# Designing a nanobody against a bacterial ACT domain-containing protein

The target was a bacterial ACT domain-containing protein: MPEEIRRVEYFYFWVEDKPGEAARLLGKLKDARVNLLSFNAFPGGGGQSQLTVVPEKPETFVATAKDAGVNPSGRRGCFLVQGDDHAGAAHDVLRRLAEAKVNCVASNGCSSAGGLFGMVIFVKPGDLPAASKALGVR

The starting nanobody, numbered sequentially along its chain, was: QVQLVESGGGLVQPGGSLRLSCVASGFTSSDDIFNWFRQAPGKEREFVAGVMVLFDSTYYADSVKGRFTVSRDDAKNTVYLQMNSLKPEDTGVYYCKRRGIFSSDALWGQGTQVTVSS

The predicted pose of the binder on its target:
Amino acid sequence: MPEEIRRVEYFYFWVEDKPGEAARLLGKLKDARVNLLSFNAFPGGGGQSQLTVVPEKPETFVATAKDAGVNPSGRRGCFLVQGDDHAGAAHDVLRRLAEAKVNCVASNGCSSAGGLFGMVIFVKPGDLPAASKALGVR
Amino acid sequence: QVQLVESGGGLVQPGGSLRLSCVASGFTSSDDIFNWFRQAPGKEREFVAGVMVLFDSTYYADSVKGRFTVSRDDAKNTVYLQMNSLKPEDTGVYYCKRRGIFSSDALWGQGTQVTVSS
């Protein structure tokens, strides 16, 4: 099965770097039925951690995040790759970016029990048009 | 070994501006986290501002939000702290700190003095 590639939006925001704080916020998103396609969390120093999230519905996420007392970043673009889990899927996507001379700033991939493959790819904002063309998305 | 060298400190009047530089020799990494700290005489070092290079994301202590801005010049391996609307309470030695996202080891610069007084 060919991979499906979509342009999606991510946001980041800062939370206190203490036990349970990310879980508390994610619980509020769950209660408001805000589905996340992906997220990560990294400590930044100064007692703060950055959460980076890819919501399924960006507008609903923004409203819910503000109601929960956080101030998310502006909208930023990235790519979501989904398809069958096979050895060549990640290579094919990264090869196309490399051929277009687009630097992948960060990426992470994950497989699931159903043999599905998911991958989020981050590029510099100025590279979004070139990356979109290389990956065949608008 | 990587070294951090701060510069740009000095004596400035209240309401004035300074731009601090932190030059990182011998490296560039997308997983770097840079923080600015400051220490007033007789006080503990306190967090001022930070940037996570991977996402070009910034964050600030409440006492400096709206007045200070962190920026980067990757070509020069330099992190800047633009300080506007300076107050006497901003006086202190400003330190640049660097670590990786997954590393507990931090590298500190030697500091640069900022003095805000009439």

Binding was never measured, and every structure and effect described here came from computational prediction.

## 1. Candidate Y59H

Computationally, the binder carrying Y59H bound favorably compared with the starting design. In CDR2, Tyr59 had rested against the target's Trp14, Gly45 and Gln48 and hydrogen-bonded to the Gly45 backbone. His59 kept that bond and the contacts with Trp14 and Gln48, but leaned on Gly44 instead of Gly45. The smaller polar ring may have fitted more closely against this glycine-rich stretch, where the backbone is exposed. This candidate became the template, the design on which further edits were made.

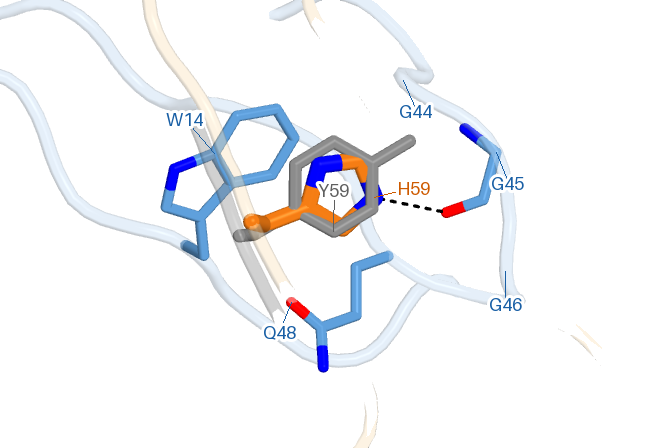
Y59H beside target Trp14, Gly44, Gly45, Gly46 and Gln48, with the old side chain gray, the new one orange and target residues blue. Here and below, any dashes link polar atoms that lie close in one sampled model; the text goes by what most predictions agree on, which may be fewer bonds.

## 2. Candidate F55R

For the F55R variant, the predicted affinity declined sharply. Phe55 of CDR2 had nestled among the target's Tyr10, Gln50, Thr52 and Phe122, with its backbone hydrogen-bonded to Arg76. With arginine, no reliable complex could be modelled. A positive charge probably suited this partly aromatic patch poorly, especially near the target's own arginine. Phe55 stayed.

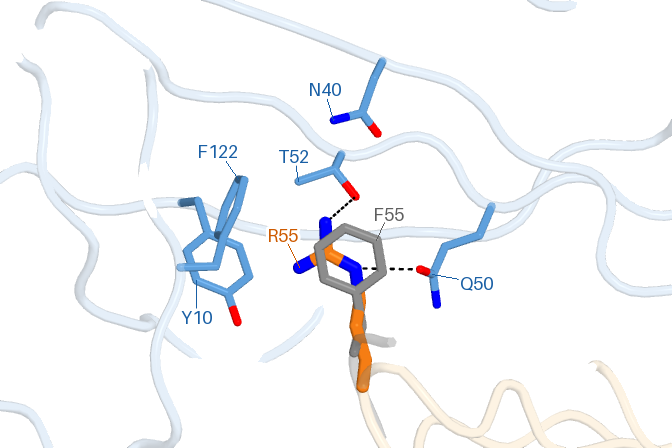
F55R with target Tyr10, Asn40, Gln50, Thr52 and Phe122.

## 3. Candidate F55Y

Mutant F55Y left predicted binding preserved. Tyr55 retained the ring's contacts and the backbone bond to target Arg76, and added a hydrogen bond to target Asn40. The extra bond brought no clear gain, perhaps because burying a hydroxyl costs it bonds to water. The template was unchanged.

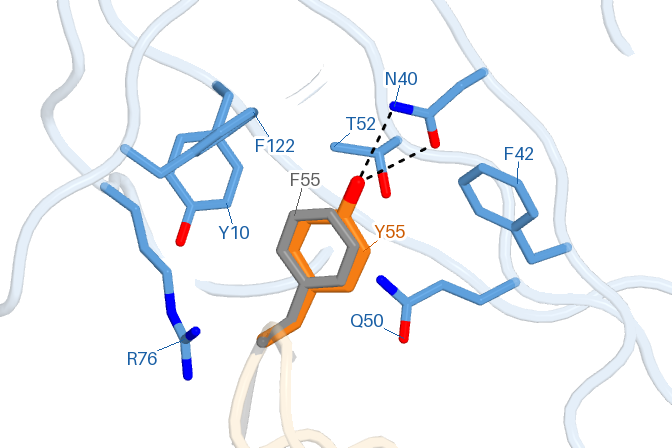
F55Y with target Tyr10, Asn40, Phe42, Gln50, Thr52, Arg76 and Phe122.

## 4. Candidate F55K

Computationally, the binder carrying F55K bound very unfavorably compared with the template, and its placement on the target was uncertain. Like arginine, lysine put a flexible, charged chain where a flat ring had met target Tyr10 and Phe122, which likely explained their shared outcome. The edit was dropped.

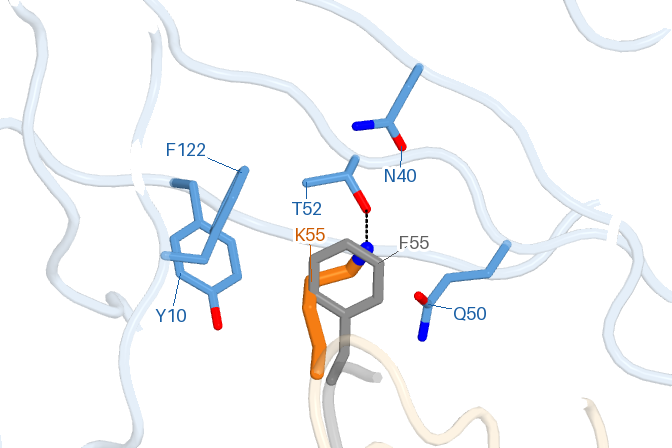
F55K with target Tyr10, Asn40, Gln50, Thr52 and Phe122.

## 5. Candidate S57P

For the S57P variant, the modelled affinity fell steeply, and no dependable binding geometry emerged. Ser57 of CDR2 had touched target Tyr12 and hydrogen-bonded to target Gln50. Proline has no hydroxyl or backbone NH and restricts the chain's shape, so it may have both removed that bond and distorted the loop. Ser57 was retained.

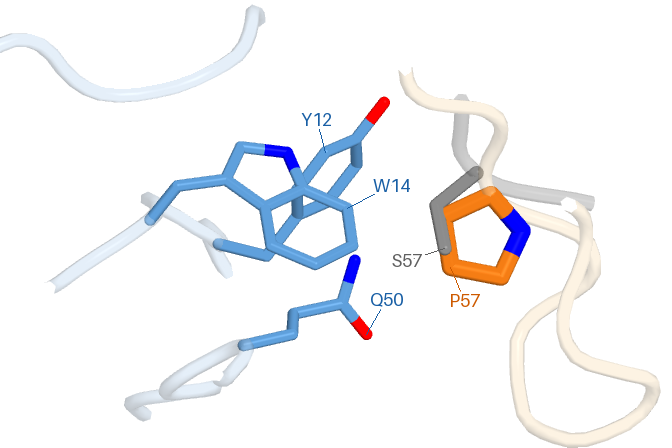
S57P with target Tyr12, Trp14 and Gln50.

## 6. Candidate L54A

Mutant L54A showed enhanced target binding in the prediction. Leu54 of CDR2 had pressed against target Val105, which Ala54 only grazed. Elsewhere, the binder's framework residue Asp74 gained a salt bridge to target Lys124. Removing bulk may have let the nanobody settle so that these charges could meet. This candidate became the template.

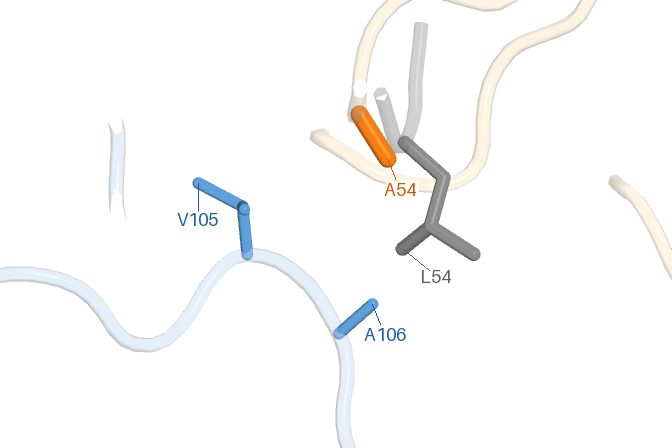
L54A with target Val105 and Ala106.

## 7. Candidate F55G

Computationally, the binder carrying F55G bound far less favorably than the template and could not be placed with confidence. Glycine removed the ring that had lain against target Tyr10 and Phe122, and probably loosened the backbone that bonded to target Arg76. Since it added no charge, the result suggested that the ring itself mattered. Phe55 remained.

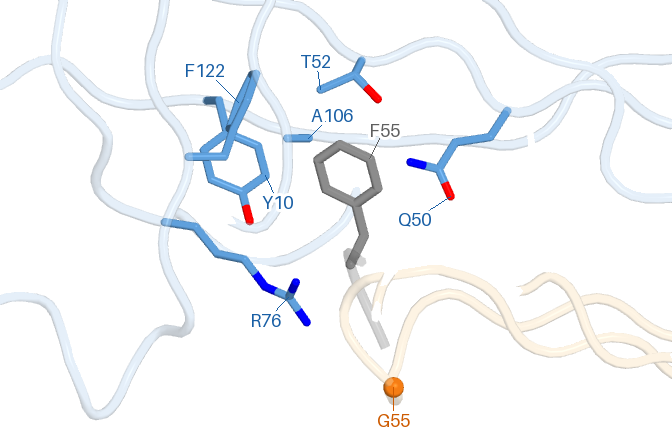
F55G laid onto the template's bound position, with target Tyr10, Gln50, Thr52, Arg76, Ala106 and Phe122.

## 8. Candidate S30D + D31R + D56E + F102M

For the S30D + D31R + D56E + F102M variant, the predicted affinity improved. In CDR1, Ser30 had touched target Val105 and bonded to its backbone. Asp30 still touched Val105, but hydrogen-bonded to target Asn103 and lay against target Lys124, forming a salt bridge. Asp31 had made no lasting contact, whereas Arg31 rested on Val105 and bonded to the target backbone at Cys104 and Val105.

In CDR2, Asp56 had brushed target Tyr12 and Arg76, while the longer Glu56 met target Pro125. In CDR3, Met102 took over the contact of Phe102 with target Phe42. The new polar contacts of CDR1 offered a plausible explanation, but no single edit could be credited. All four entered the template.

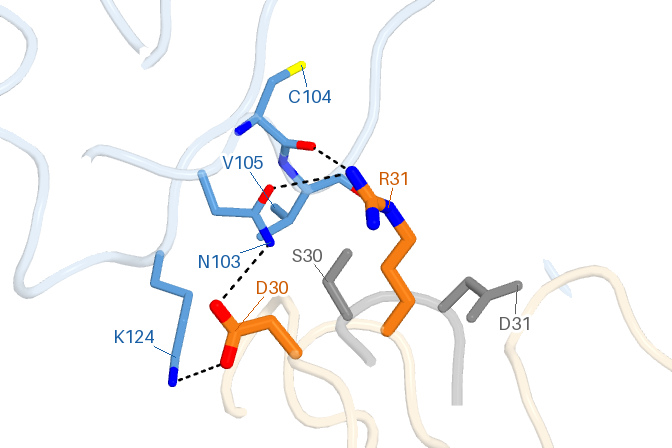
S30D and D31R with target Asn103, Cys104, Val105 and Lys124.

## 9. Candidate T58S

Mutant T58S preserved the computed binding. Thr58 of CDR2 had hydrogen-bonded to target Trp14 through its backbone, and Ser58 did likewise, so the lost methyl group apparently mattered little. Thr58 was kept.

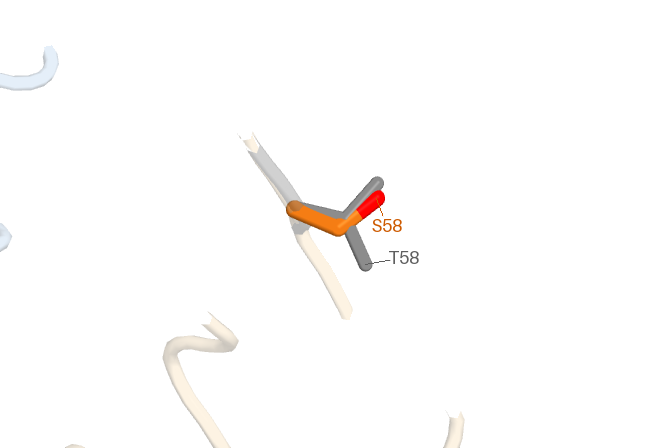
T58S, with no target residue near enough to be drawn.

## 10. Candidate F55M

Computationally, the binder carrying F55M bound unfavorably compared with the template. Met55 kept the contacts with target Tyr10 and Phe122 and the backbone bond to Arg76. It reached target Thr52 but gave up Phe42 and Gln50, and the binder's Arg31 lost its bond to the target's Val105 backbone. A flexible hydrophobic chain seemed only a partial substitute for a ring, and the edit was not adopted.

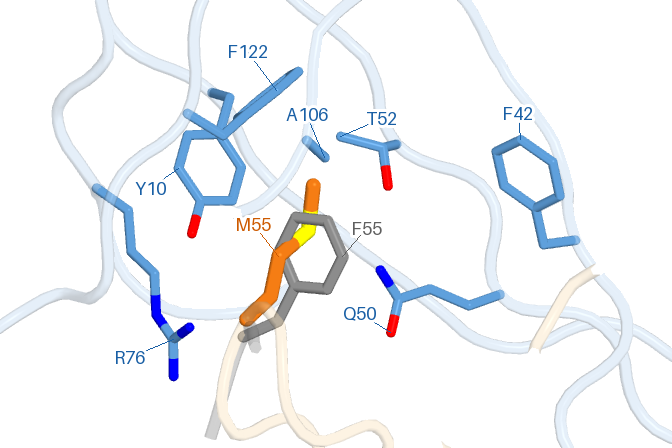
F55M with target Tyr10, Phe42, Gln50, Thr52, Arg76, Ala106 and Phe122.

## 11. Candidate F34Y

For the F34Y variant, the expected affinity held steady. Neither ring at this CDR1 position made persistent contact with the target, which probably explained why the added hydroxyl changed little. The template kept Phe34.

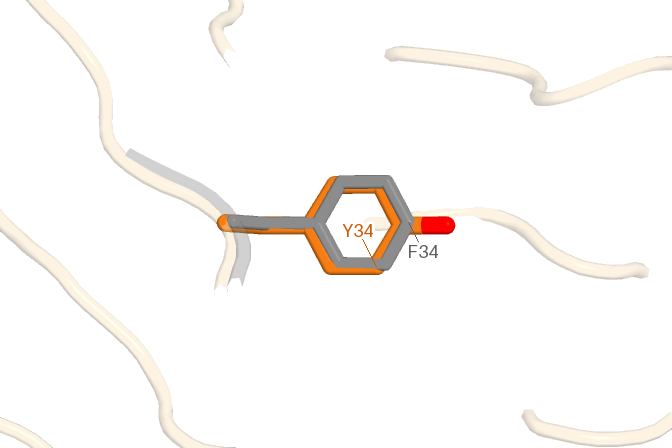
F34Y, with no target residue within drawing range.

## 12. Candidate R31H + I33L + E56A + S57F

Mutant R31H + I33L + E56A + S57F showed greatly diminished predicted binding, with no trustworthy complex. In the template, Arg31 had bonded to the target backbone at Cys104 and Val105, Ile33 had skimmed Pro43 and Gly44, Glu56 had met Pro125, and Ser57 had bonded to Gln50. Histidine's shorter reach or crowding by Phe57 could have contributed, but the effects could not be separated. None of these edits was kept.

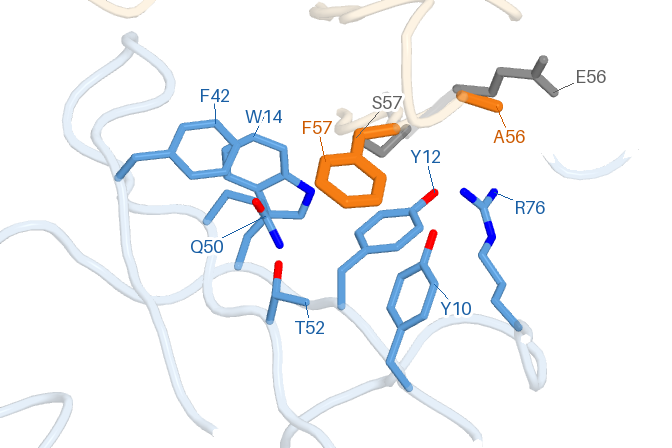
S57F and E56A with target Tyr10, Tyr12, Trp14, Phe42, Gln50, Thr52 and Arg76.

## 13. Candidate I33V

Computationally, the binder carrying I33V bound comparably to the template. Ile33 of CDR1 had only brushed target Pro43 and Gly44, and the shorter Val33 brushed Gly44 alone. The binder's Met102 also lost contact with target Phe42, suggesting that neither contact was critical. Ile33 stayed.

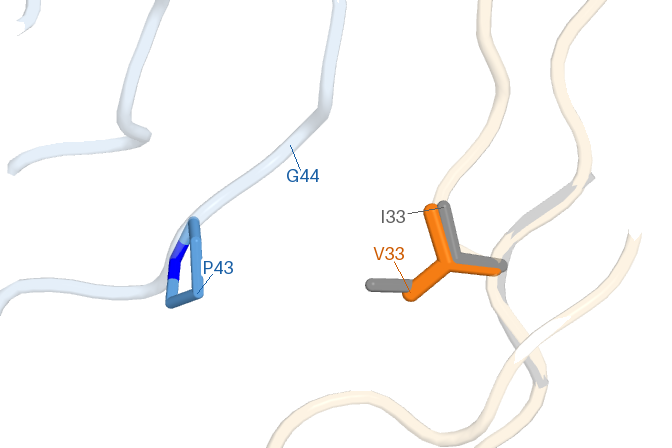
I33V with target Pro43 and Gly44.

## 14. Candidate T58V

For the T58V variant, the modelled affinity was essentially unchanged. Valine replaced the hydroxyl with a methyl group and kept the backbone bond to target Trp14. As with serine, the main chain appeared to do the work. The template stood.

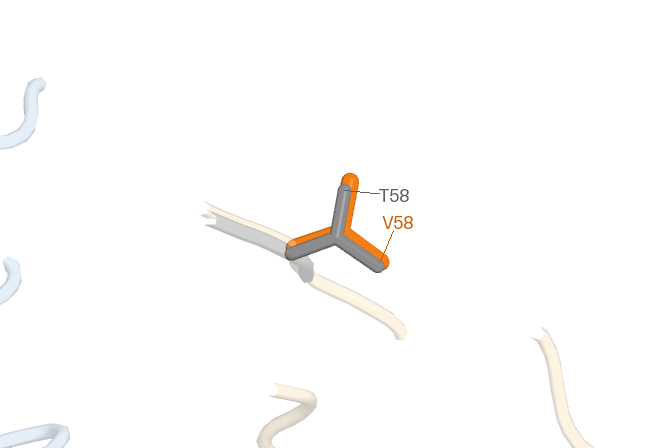
T58V, with no target residue close enough to show.

## 15. Candidate N35L

Mutant N35L maintained the predicted binding. Asn35 of CDR1 had hydrogen-bonded to the target's Gly44 backbone, whereas the nonpolar Leu35 lay against Gly45. The binder's Met52 gained contact with target Gly44, and its Tyr60 backbone bonded to target Gln48. Meanwhile, binder Phe47 left target Gly45, Arg99 lost its bond to the Pro43 backbone, and Met102 left Phe42. Gains and losses seemed to cancel, and Asn35 was retained.

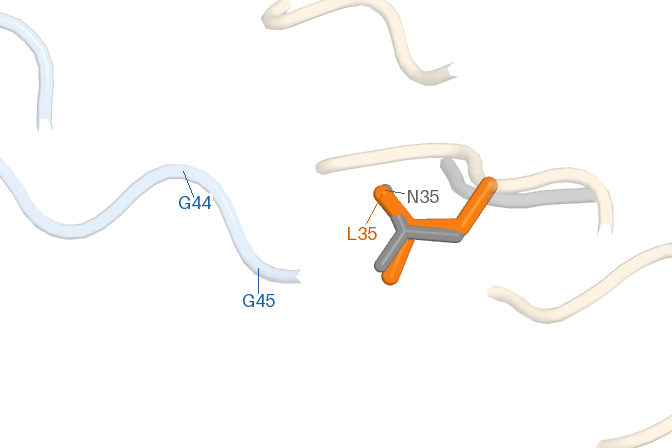
N35L with target Gly44 and Gly45.

## 16. Candidate F55M + T58W + H59M + I101L

Computationally, the binder carrying F55M + T58W + H59M + I101L bound much less favorably than the template, and its position was unresolved. F55M alone had already weakened predicted binding. The other edits added bulk at binder position 58, removed the histidine that by now bonded to the target backbone at Gly44 and Gly45, and reshaped a CDR3 contact with target Phe42. Their individual shares were unknown, and the set was discarded.

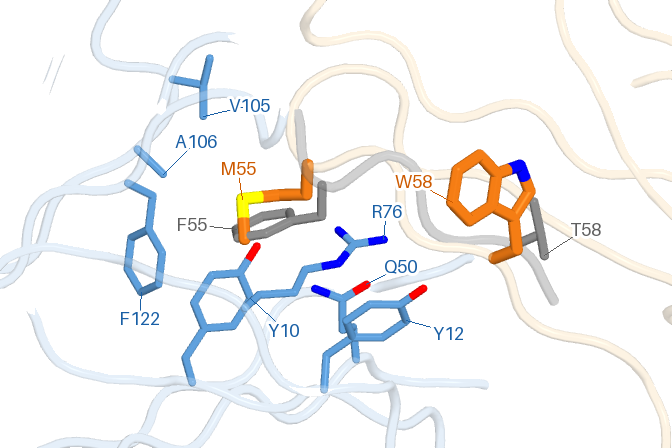
F55M and T58W with target Tyr10, Tyr12, Gln50, Arg76, Val105, Ala106 and Phe122.

## 17. Candidate S57T

For the S57T variant, the predicted affinity held level. Thr57 kept the contact with target Tyr12 and the hydrogen bond to Gln50, and also nestled against Gln50. Binder Met52 gained target Gly44 and the Glu56 backbone bonded to target Arg76, while Met102 lost target Phe42. Either small hydroxyl-bearing residue seemed to serve, and Ser57 remained.

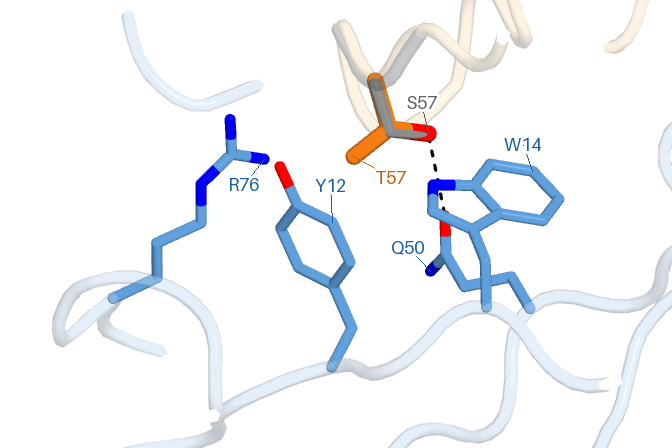
S57T with target Tyr12, Trp14, Gln50 and Arg76.

## What this target wants from a binder

The best design was candidate 8, carrying S30D + D31R + L54A + D56E + Y59H + F102M. Its interface was modelled with confidence, and it was predicted to bind far better than the starting nanobody.

Its sequence was: QVQLVESGGGLVQPGGSLRLSCVASGFTSDRDIFNWFRQAPGKEREFVAGVMVAFESTHYADSVKGRFTVSRDDAKNTVYLQMNSLKPEDTGVYYCKRRGIMSSDALWGQGTQVTVSS

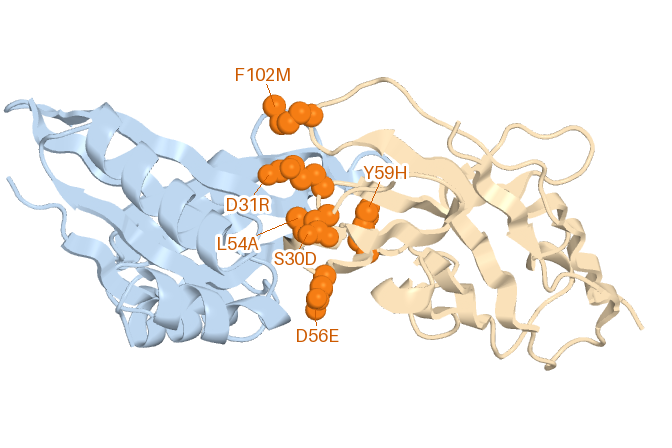
The final complex, with the target pale blue, the binder pale orange and side chains that differ from the start as orange spheres.

The predictions favored an interface centered on CDR2. Binder position 55 needed an aromatic ring, phenylalanine or tyrosine, against target Tyr10 and Phe122. Position 57 suited serine or threonine bonded to target Gln50. Alanine was preferred to leucine at 54, and histidine to tyrosine at 59, beside target Trp14 and the glycine-rich stretch. Position 58 bonded through its backbone and accepted any of the small residues tried.

Around this core, the favored design paired binder Asp30 and Asp74 with target Lys124 and reached the target's Cys104 and Val105 backbone with Arg31, although the edits at 30 and 31 were only assessed in a group. Hydrophobic residues at binder positions 101 and 102 covered target Phe42, and positions 33 to 35 tolerated the single edits tried.

The predictions argued most strongly against a positive charge or glycine at binder position 55 and proline at 57, and less strongly against methionine at 55. Large rings at 57 or 58 remained suspect, having appeared only within unfavorable combinations.